Refining a nanobody against the small subunit of exodeoxyribonuclease 7

A tyrosine stood on a helical face of the target, among leucines, valines and a methionine, offering both an aromatic ring to lean on and a hydroxyl for hydrogen bonding. The target was the small subunit of exodeoxyribonuclease 7 from Chloroflexota, and the binder was a nanobody. Nothing here was measured; every structure and outcome was computed.

Target sequence: MSAEPESYEVLYARLQEIVRHLEAGELPLAEAMARYEEGVALSRRCRSLLDAAALRVTHIANPTAAE

Starting nanobody: EVQLVESGGGLVQAGDSLRLSCTASGRTFSIILTAWFRQAPGKEREFVSVISSRNGKTDYADSVRGRFSISADSAKNTVYLQMNSLKPEDTAVYYCAVFVRDPSSTDLVLALSIHWGQGTQVTVSS

Predicted structure:
């Protein structure tokens, strides 16, 4: 079942929560590794959304740019 | 940027011991966890052991608990995996991985990363 992608703001808030938990230092090591992997995946998704938004702004500012 | 150099792999007989080393260089203060993984032919990469650079706590996969020991020498930026009572089932390429949190990054999207070594072959003959 497909759903609409979560917004940048939602993903970033989730990433902030993960980082906060990791920095508190209370997680068992196995859970810390799993949360870390989730954080890296969220970072990648956030970066993809930022890149897409930057490309859209470039098209607005310079409509003749190739892409 | 963190670079990793693994060493210590080789061919040994069942029952032997071997010690793997993973030496980190670069922005090593950013390393939070160092872990060993292994991948046997035809199998998925699996977790072996982990050590925290913050408090020295360790953990192990059940298949190696009691036989393998992970330790760190922070002065040398090196993590060791002591492998005792080796079995043919331990045959694999062993990879060290570091889990990084860059405290100087103000952008959380860039703050977390995982870096992998190239691997070192361990072969245990019966």
């Amino acid at each position: 079942m497909s759903a609409e992608p979560e917004s940048y703001e939602v993903l970033y808030a989730r990433l902030q929560e993960i980082v906060r938990h990791l920095e508190a230092g209370e997680l068992p090591l196995a859970e810390a590794m799993a949360r870390y992997e989730e954080g890296v995946a969220l970072s990648r998704r956030c970066r993809s959304l930022l890149d897409a938004a930057a490309l859209r702004v470039t098209h607005i500012a310079n409509p003749t740019a190739a892409e | 940027e963190v670079q990793l150099v693994e060493s210590g792999g080789g061919l040994v007989q069942a029952g032997d011991s071997l010690r793997l080393s993973c030496t980190a260089s670069g922005r090593t203060f950013s390393i939070i966890l160092t872990a060993w993984f292994r991948q046997a032919p035809g199998k998925e990469r699996e977790f072996v052991s982990v050590i925290s650079s913050r408090n020295g706590k360790t953990d192990y996969a059940d298949s190696v608990r009691g036989r393998f020991s992970i330790s760190a020498d922070s002065a040398k930026n090196t993590v060791y995996l002591q492998m005792n009572s080796l079995k043919p089932e331990d045959t694999a390429v062993y990879y060290c991985a570091v889990f990084v949190r860059d405290p100087s990054s103000t952008d959380l999207v860039l703050a977390l990363s995982i870096h992998w070594g190239q691997g070192t072959q361990v072969t245990v003959s019966s």

Residues are numbered sequentially along each chain, not by an antibody scheme. The tyrosine was the target's Y36. In the starting model, the binder's CDR3 loop lay across the helices, with F99 and L112 against Y36, while CDR2 and framework residue F47 covered the target's L29 and M33. Each trial mutated the best design so far, called the current lead, and was compared with it.

The first trial made K57R in CDR2, where the lysine only grazed the target's L29. The predicted verdict was beneficial, and the variant became the current lead. The arginine rested against L29 and hydrogen-bonded to the backbone of the target's L27. Its broad guanidinium group probably reached that loop more readily than the lysine's amine had.

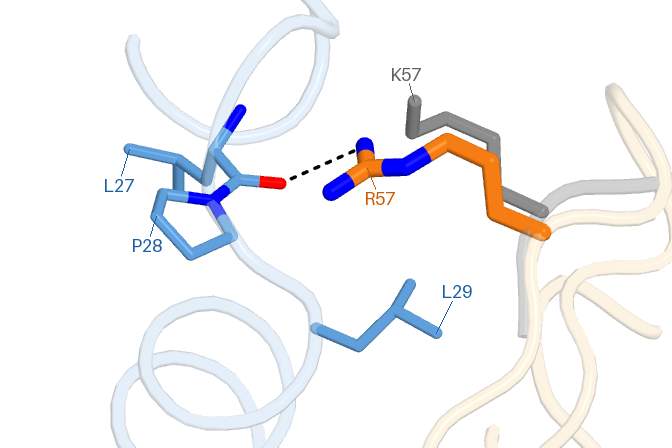
K57R near the target's L27, P28 and L29, with the old side chain gray, the new one orange and target residues blue. The close-ups each come from a single predicted structure, whose polar contacts are dashed; the text counts only contacts that most of the models share.

Trial 2, R57I, replaced that arginine, which engaged both L27 and L29. Modelled with the target, the variant seemed a far weaker binder. No reliable binding arrangement emerged. An isoleucine side chain is short and cannot donate a hydrogen bond, so the link to L27 was presumably lost.

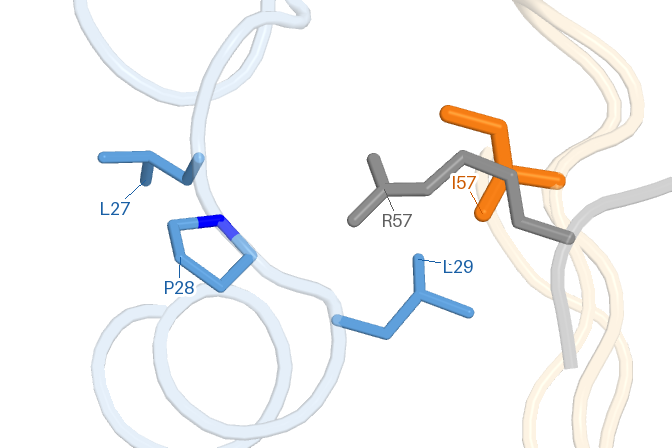
R57I beside the target's L27, P28 and L29.

Trial 3 combined L108I and I114L in CDR3. L108 had lain against the target's Y12, L15, Q16 and V19, and I114 against E37 and V40. Predicted binding was judged worse. I108 kept only Q16 and L114 merely brushed Y36, although the binder's F37 gained contact with the target's M33. Both swaps preserved size and hydrophobicity, which suggested that shape mattered, but their effects could not be separated.

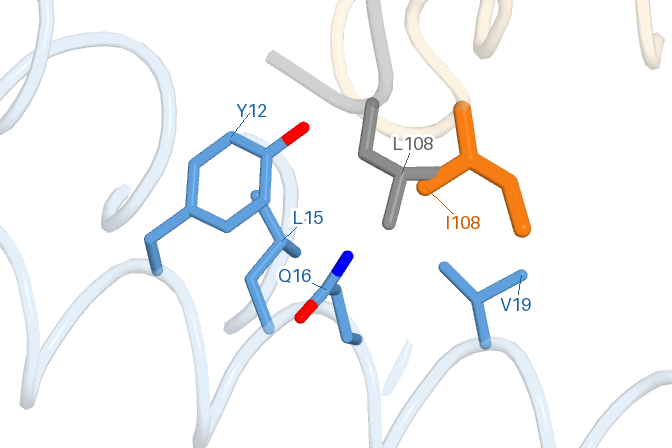
L108I with the target's Y12, L15, Q16 and V19.

Trial 4 made L112S in CDR3, at a leucine nestled among the target's V19, L22, Y36 and G39. With serine introduced, the predicted affinity fell sharply. The model could not place the binder with confidence. Glycine's lack of a side chain leaves room on a helix, and a small polar serine probably left this greasy hollow unfilled.

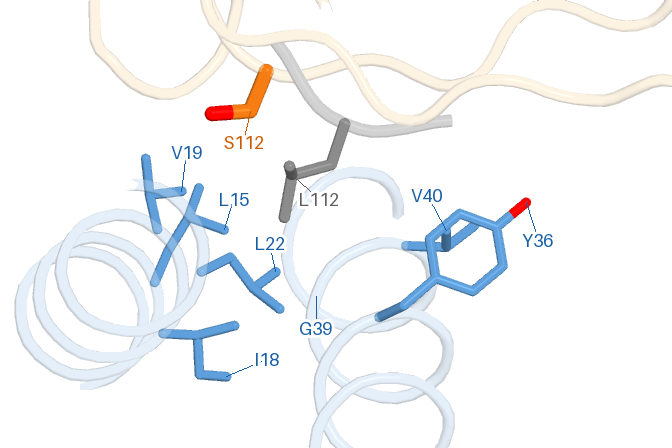
L112S among the target's L15, V19, L22, Y36, G39 and V40.

Trial 5, R101T, altered a CDR3 arginine that formed a salt bridge with the target's E23. The variant's computed affinity decreased relative to the current lead. Its position on the target became uncertain. Threonine has neither the charge nor the reach to pair with that glutamate, the likely cause of the loss.

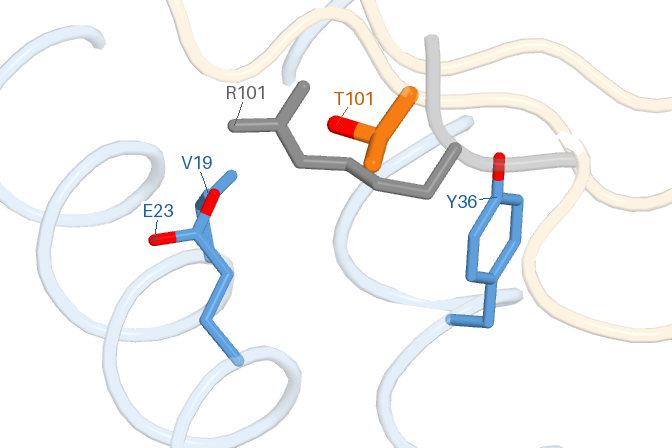
R101T near the target's V19, E23 and Y36.

Trial 6 made I114F, where the isoleucine lay on the target's E37 and V40. After this mutation, the binder was expected to show a large loss in affinity. No dependable complex was obtained. The rigid ring may have been too bulky for the spot, and the earlier variant carrying leucine also hinted that hydrophobicity alone was not enough.

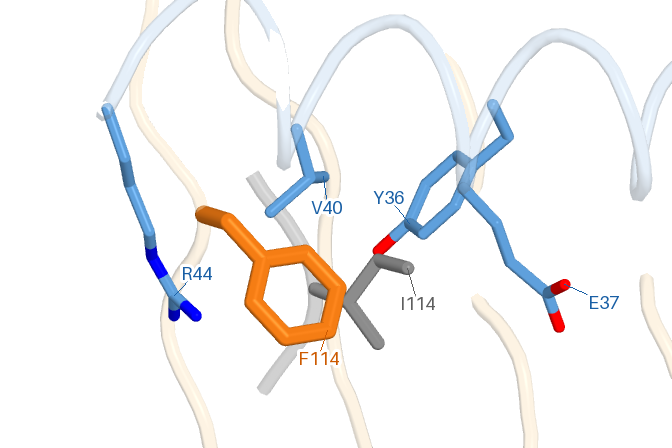
I114F beside the target's Y36, E37, V40 and R44.

Trial 7 paired F99S with V109E in CDR3. F99 had covered the target's M33 and Y36, while V109 sat among Y12, S43, C46 and R47, its backbone hydrogen-bonded to S43. The predicted verdict was strongly detrimental. The binder found no convincing placement. Two nonpolar contacts had turned polar at once, and either could have been responsible; any attraction between the glutamate and R47 was apparently insufficient.

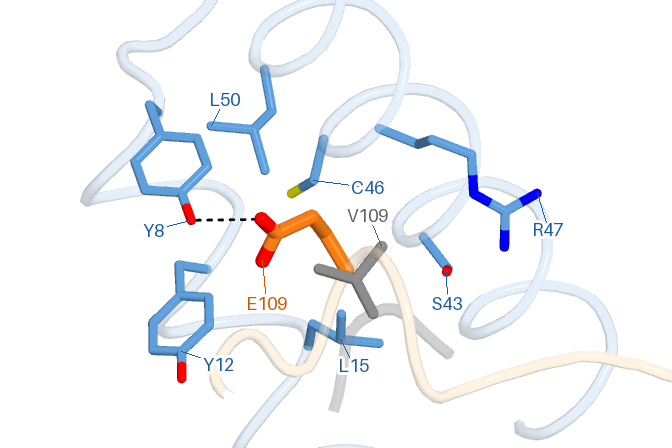
V109E among the target's Y12, L15, S43, C46 and R47.

Trial 8 combined V100F and V109S in CDR3. V100 scarcely reached the target's Y36, whereas V109 occupied the pocket by Y12 and C46. In the model, the variant appeared a much weaker binder. Its contacts could not be read reliably. Serine may have underfilled the pocket, or the new phenylalanine may have distorted the loop.

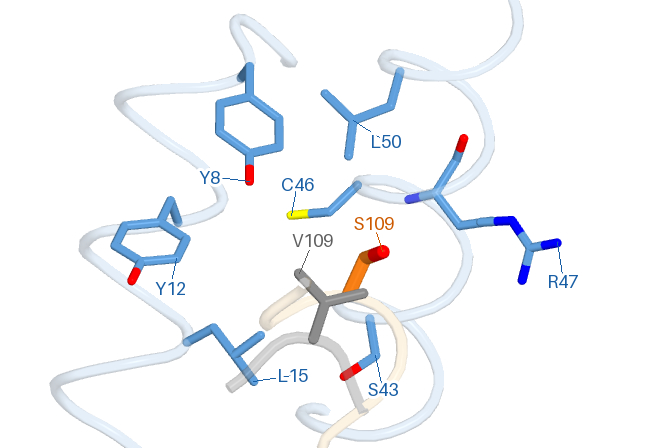
V109S with the target's Y12, L15, S43, C46 and R47.

Trial 9 made R57D, at the arginine that touched the target's L29 and bonded to L27. Computed binding was judged worse than the current lead's. The arrangement of the complex was left in doubt. Aspartate, like isoleucine, is short and offers no donor to a backbone carbonyl, though that did not explain why isoleucine had fared worse still.

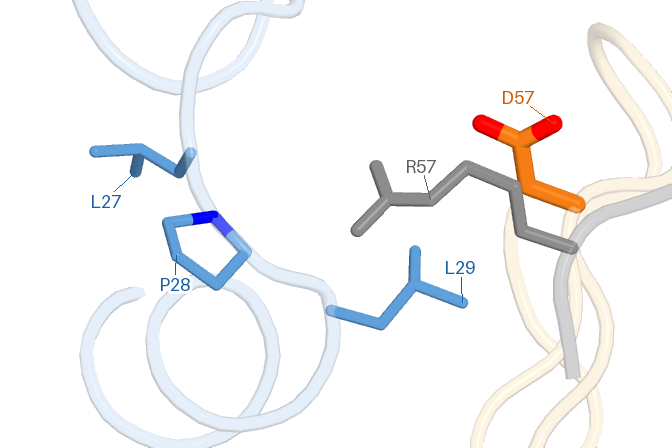
R57D near the target's L27, P28 and L29.

Trial 10 made L33Y in CDR1, where the leucine pressed against the target's A32 and M33. With tyrosine in place, the predicted affinity fell. No trustworthy binding geometry was found. A large ring with a polar tip probably fitted poorly against this nonpolar patch.

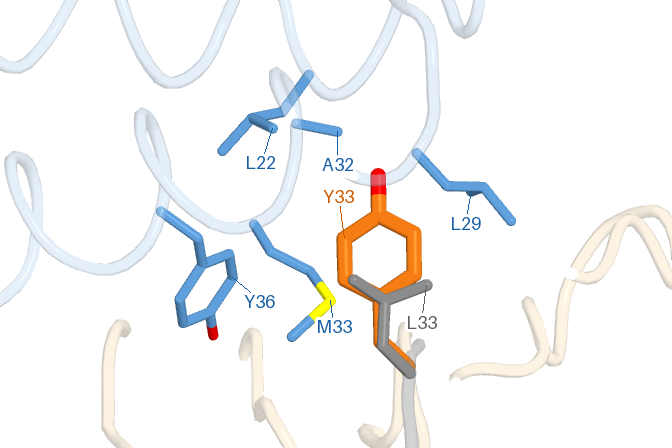
The binder's L33Y with the target's L22, L29, A32, M33 and Y36.

Trial 11, L33V, changed the same leucine lying on the target's A32 and M33. The variant's computed affinity decreased greatly. The binder again lacked a well-defined position. Valine was probably too short to reach the patch, and with the tyrosine result this suggested a need for leucine's particular size.

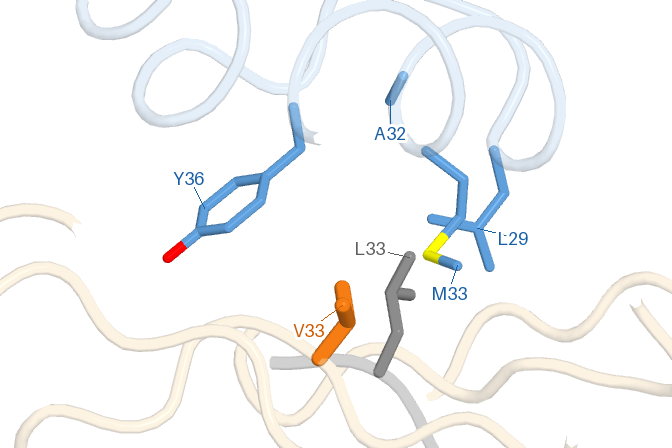
The binder's L33V with the target's L29, A32, M33 and Y36.

Trial 12 combined P103S and L108P in CDR3. P103 had no persistent target contact, while L108 lay on the target's Y12, L15, Q16 and V19. After these mutations, the binder was expected to gain affinity, and it became the current lead, retaining R57. S103 made no lasting contact either. P108 gave up V19 but kept the other partners, and the binder's V109 now also reached L15. Moving the proline may have reshaped the loop favorably, but neither mutation could be credited alone.

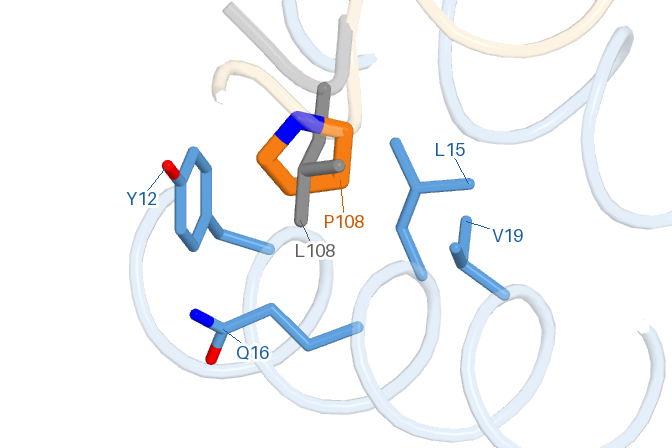
L108P against the target's Y12, L15, Q16 and V19.

Trial 13 brought L33Y and R57I together. In the current lead, the binder's L33 touched the target's Y36 and R57 touched L29. The predicted verdict was heavily detrimental. No credible complex formed in the model. Each mutation had been unfavorable alone, and the altered CDR3 evidently did not rescue the pair.

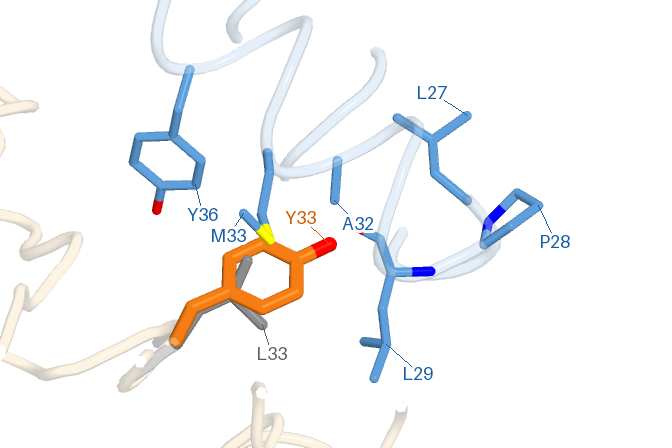
The binder's L33Y, laid onto the earlier design's pose, with the target's L27, L29, A32, M33 and Y36.

Trial 14 made I32S in CDR1, where the isoleucine just skimmed the target's Y36. Modelled in complex, the variant seemed a far stronger binder, and it became the current lead. The serine hydrogen-bonded to Y36, and the binder's R54 in CDR2 gained a hydrogen bond to the backbone of the target's E23. A small hydroxyl-bearing residue probably complemented the tyrosine's polar tip and let the neighboring loop settle closer.

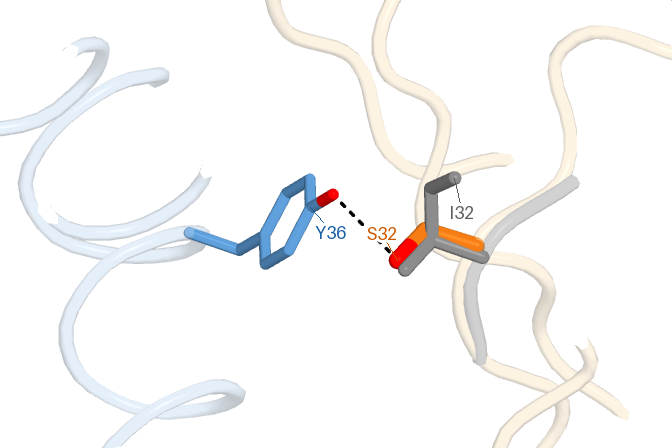
I32S beside the target's Y36.

Trial 15 paired the reversion P108L with S113D in CDR3. P108 rested on the target's Y12, L15 and Q16, and S113 lightly touched Y36 and V40. Predicted binding was judged far worse. L108 regained V19 and D113 remained marginal, but R54 lost its bond to E23 and V109 its contact with L15. The leucine may have shifted the loop back, or the aspartate may have been unwelcome near an acidic stretch of helix that included E37.

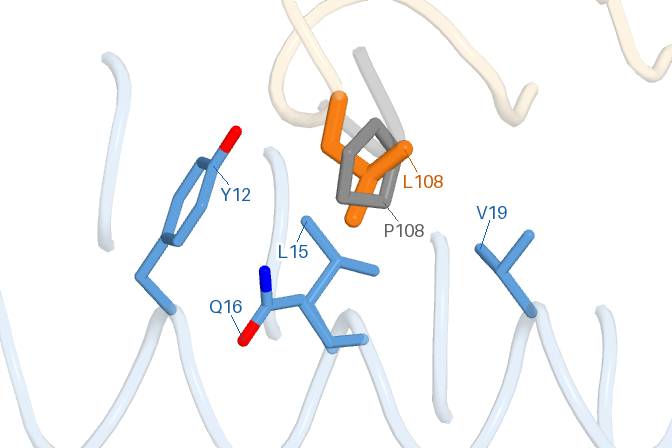
P108L with the target's Y12, L15, Q16 and V19.

Trial 16 made D107V in CDR3, at an aspartate only faintly in contact with the target's Y12. With valine introduced, the computed affinity dropped steeply. The binder could not be positioned with any certainty. So slight a contact did not explain the result; the aspartate may instead have supported the loop's shape.

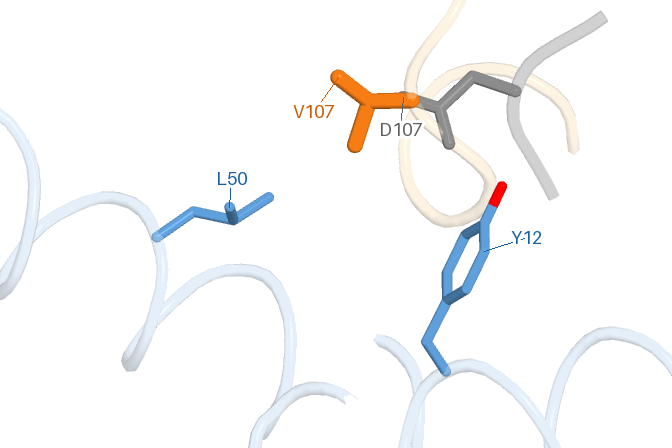
D107V near the target's Y12 and L50.

Trial 17 combined V50W in CDR2 with D107I. V50 sat against the target's L29 and M33, and D107 at the edge of Y12. The variant's predicted affinity decreased greatly relative to the current lead. No settled complex resulted. Tryptophan could have crowded the interface, but the similar D107V had been damaging by itself, so its share was unknown.

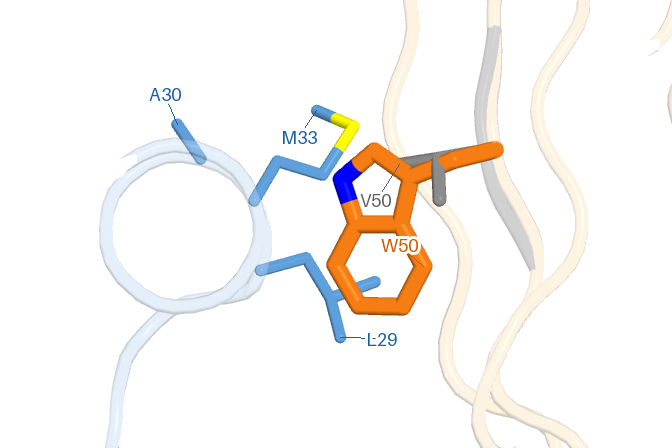
V50W, laid onto the earlier design's pose, with the target's L29, A30 and M33.

Trial 18 paired F99V with V109G. F99 lay on the target's M33 and Y36; V109 contacted Y12, L15, S43, C46 and R47, with backbone hydrogen bonds to S43 and R47. After these mutations, a large loss in affinity was expected. The model offered no firm placement. Both changes removed nonpolar bulk, and glycine may also have loosened the bonded backbone, but their contributions were not resolved.

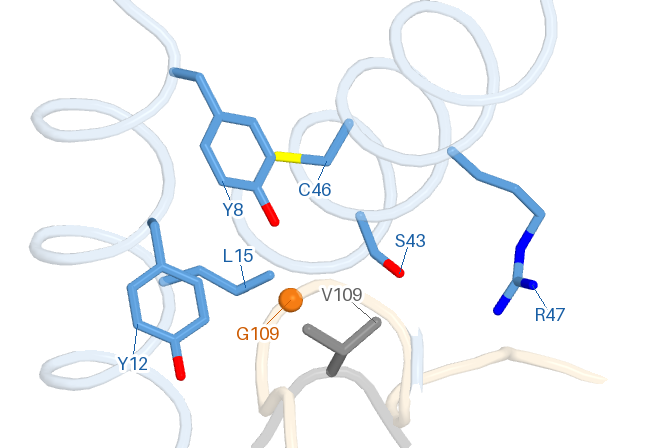
V109G among the target's Y12, L15, S43, C46 and R47.

Trial 19 made S113A, at the serine bordering the target's Y36 and V40. The predicted verdict was inconsequential, and the current lead was kept. Alanine touched the same residues just as lightly, suggesting that the serine's hydroxyl contributed little.

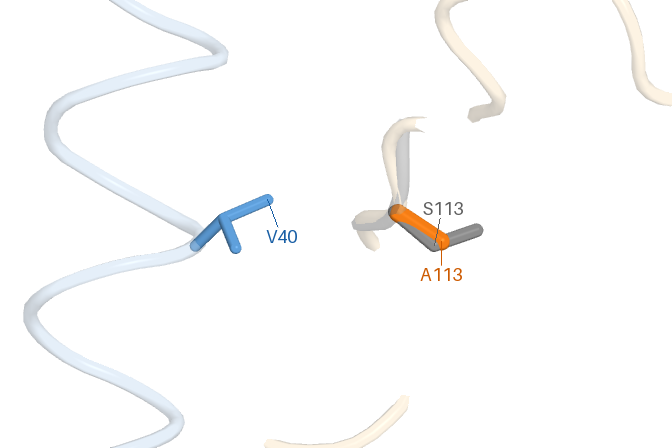
S113A next to the target's V40.

The best design was therefore that of trial 14, carrying I32S, K57R, P103S and L108P. It was predicted to bind far better than the start, although its modelled interface was only moderately confident.

Final nanobody: EVQLVESGGGLVQAGDSLRLSCTASGRTFSISLTAWFRQAPGKEREFVSVISSRNGRTDYADSVRGRFSISADSAKNTVYLQMNSLKPEDTAVYYCAVFVRDSSSTDPVLALSIHWGQGTQVTVSS

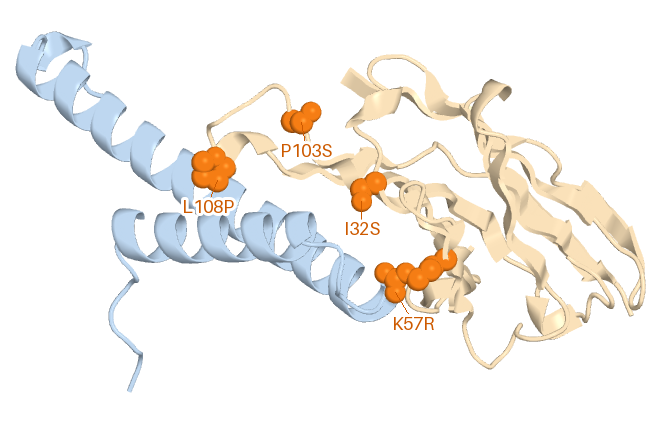
The whole final complex, with the target pale blue, the binder pale orange and side chains that differ from the start as orange spheres.

Against this target, the predictions favored closely fitted nonpolar side chains at the center: the binder's L112 in the hollow by the target's V19, L22 and G39, L33 on A32, M33 and Y36, and I114 on V40. F99 on M33 and Y36, V109 between Y12 and C46, and V50 on L29 also appeared worth keeping, though they were changed only alongside other mutations.

Around that center, the predictions favored well-placed polar partners: a small serine at binder position 32 for the target's Y36, and long, positive arginines at 101 for E23 and at 57 for the L27 backbone, with R54 reaching the backbone of E23. In CDR3 they preferred P108 together with S103, retained D107, and accepted serine or alanine at 113. They disfavored shortening the arginines at 57 and 101, shrinking the leucines at 33 and 112, forcing aromatic rings into 33 or 114, and making 107 hydrophobic.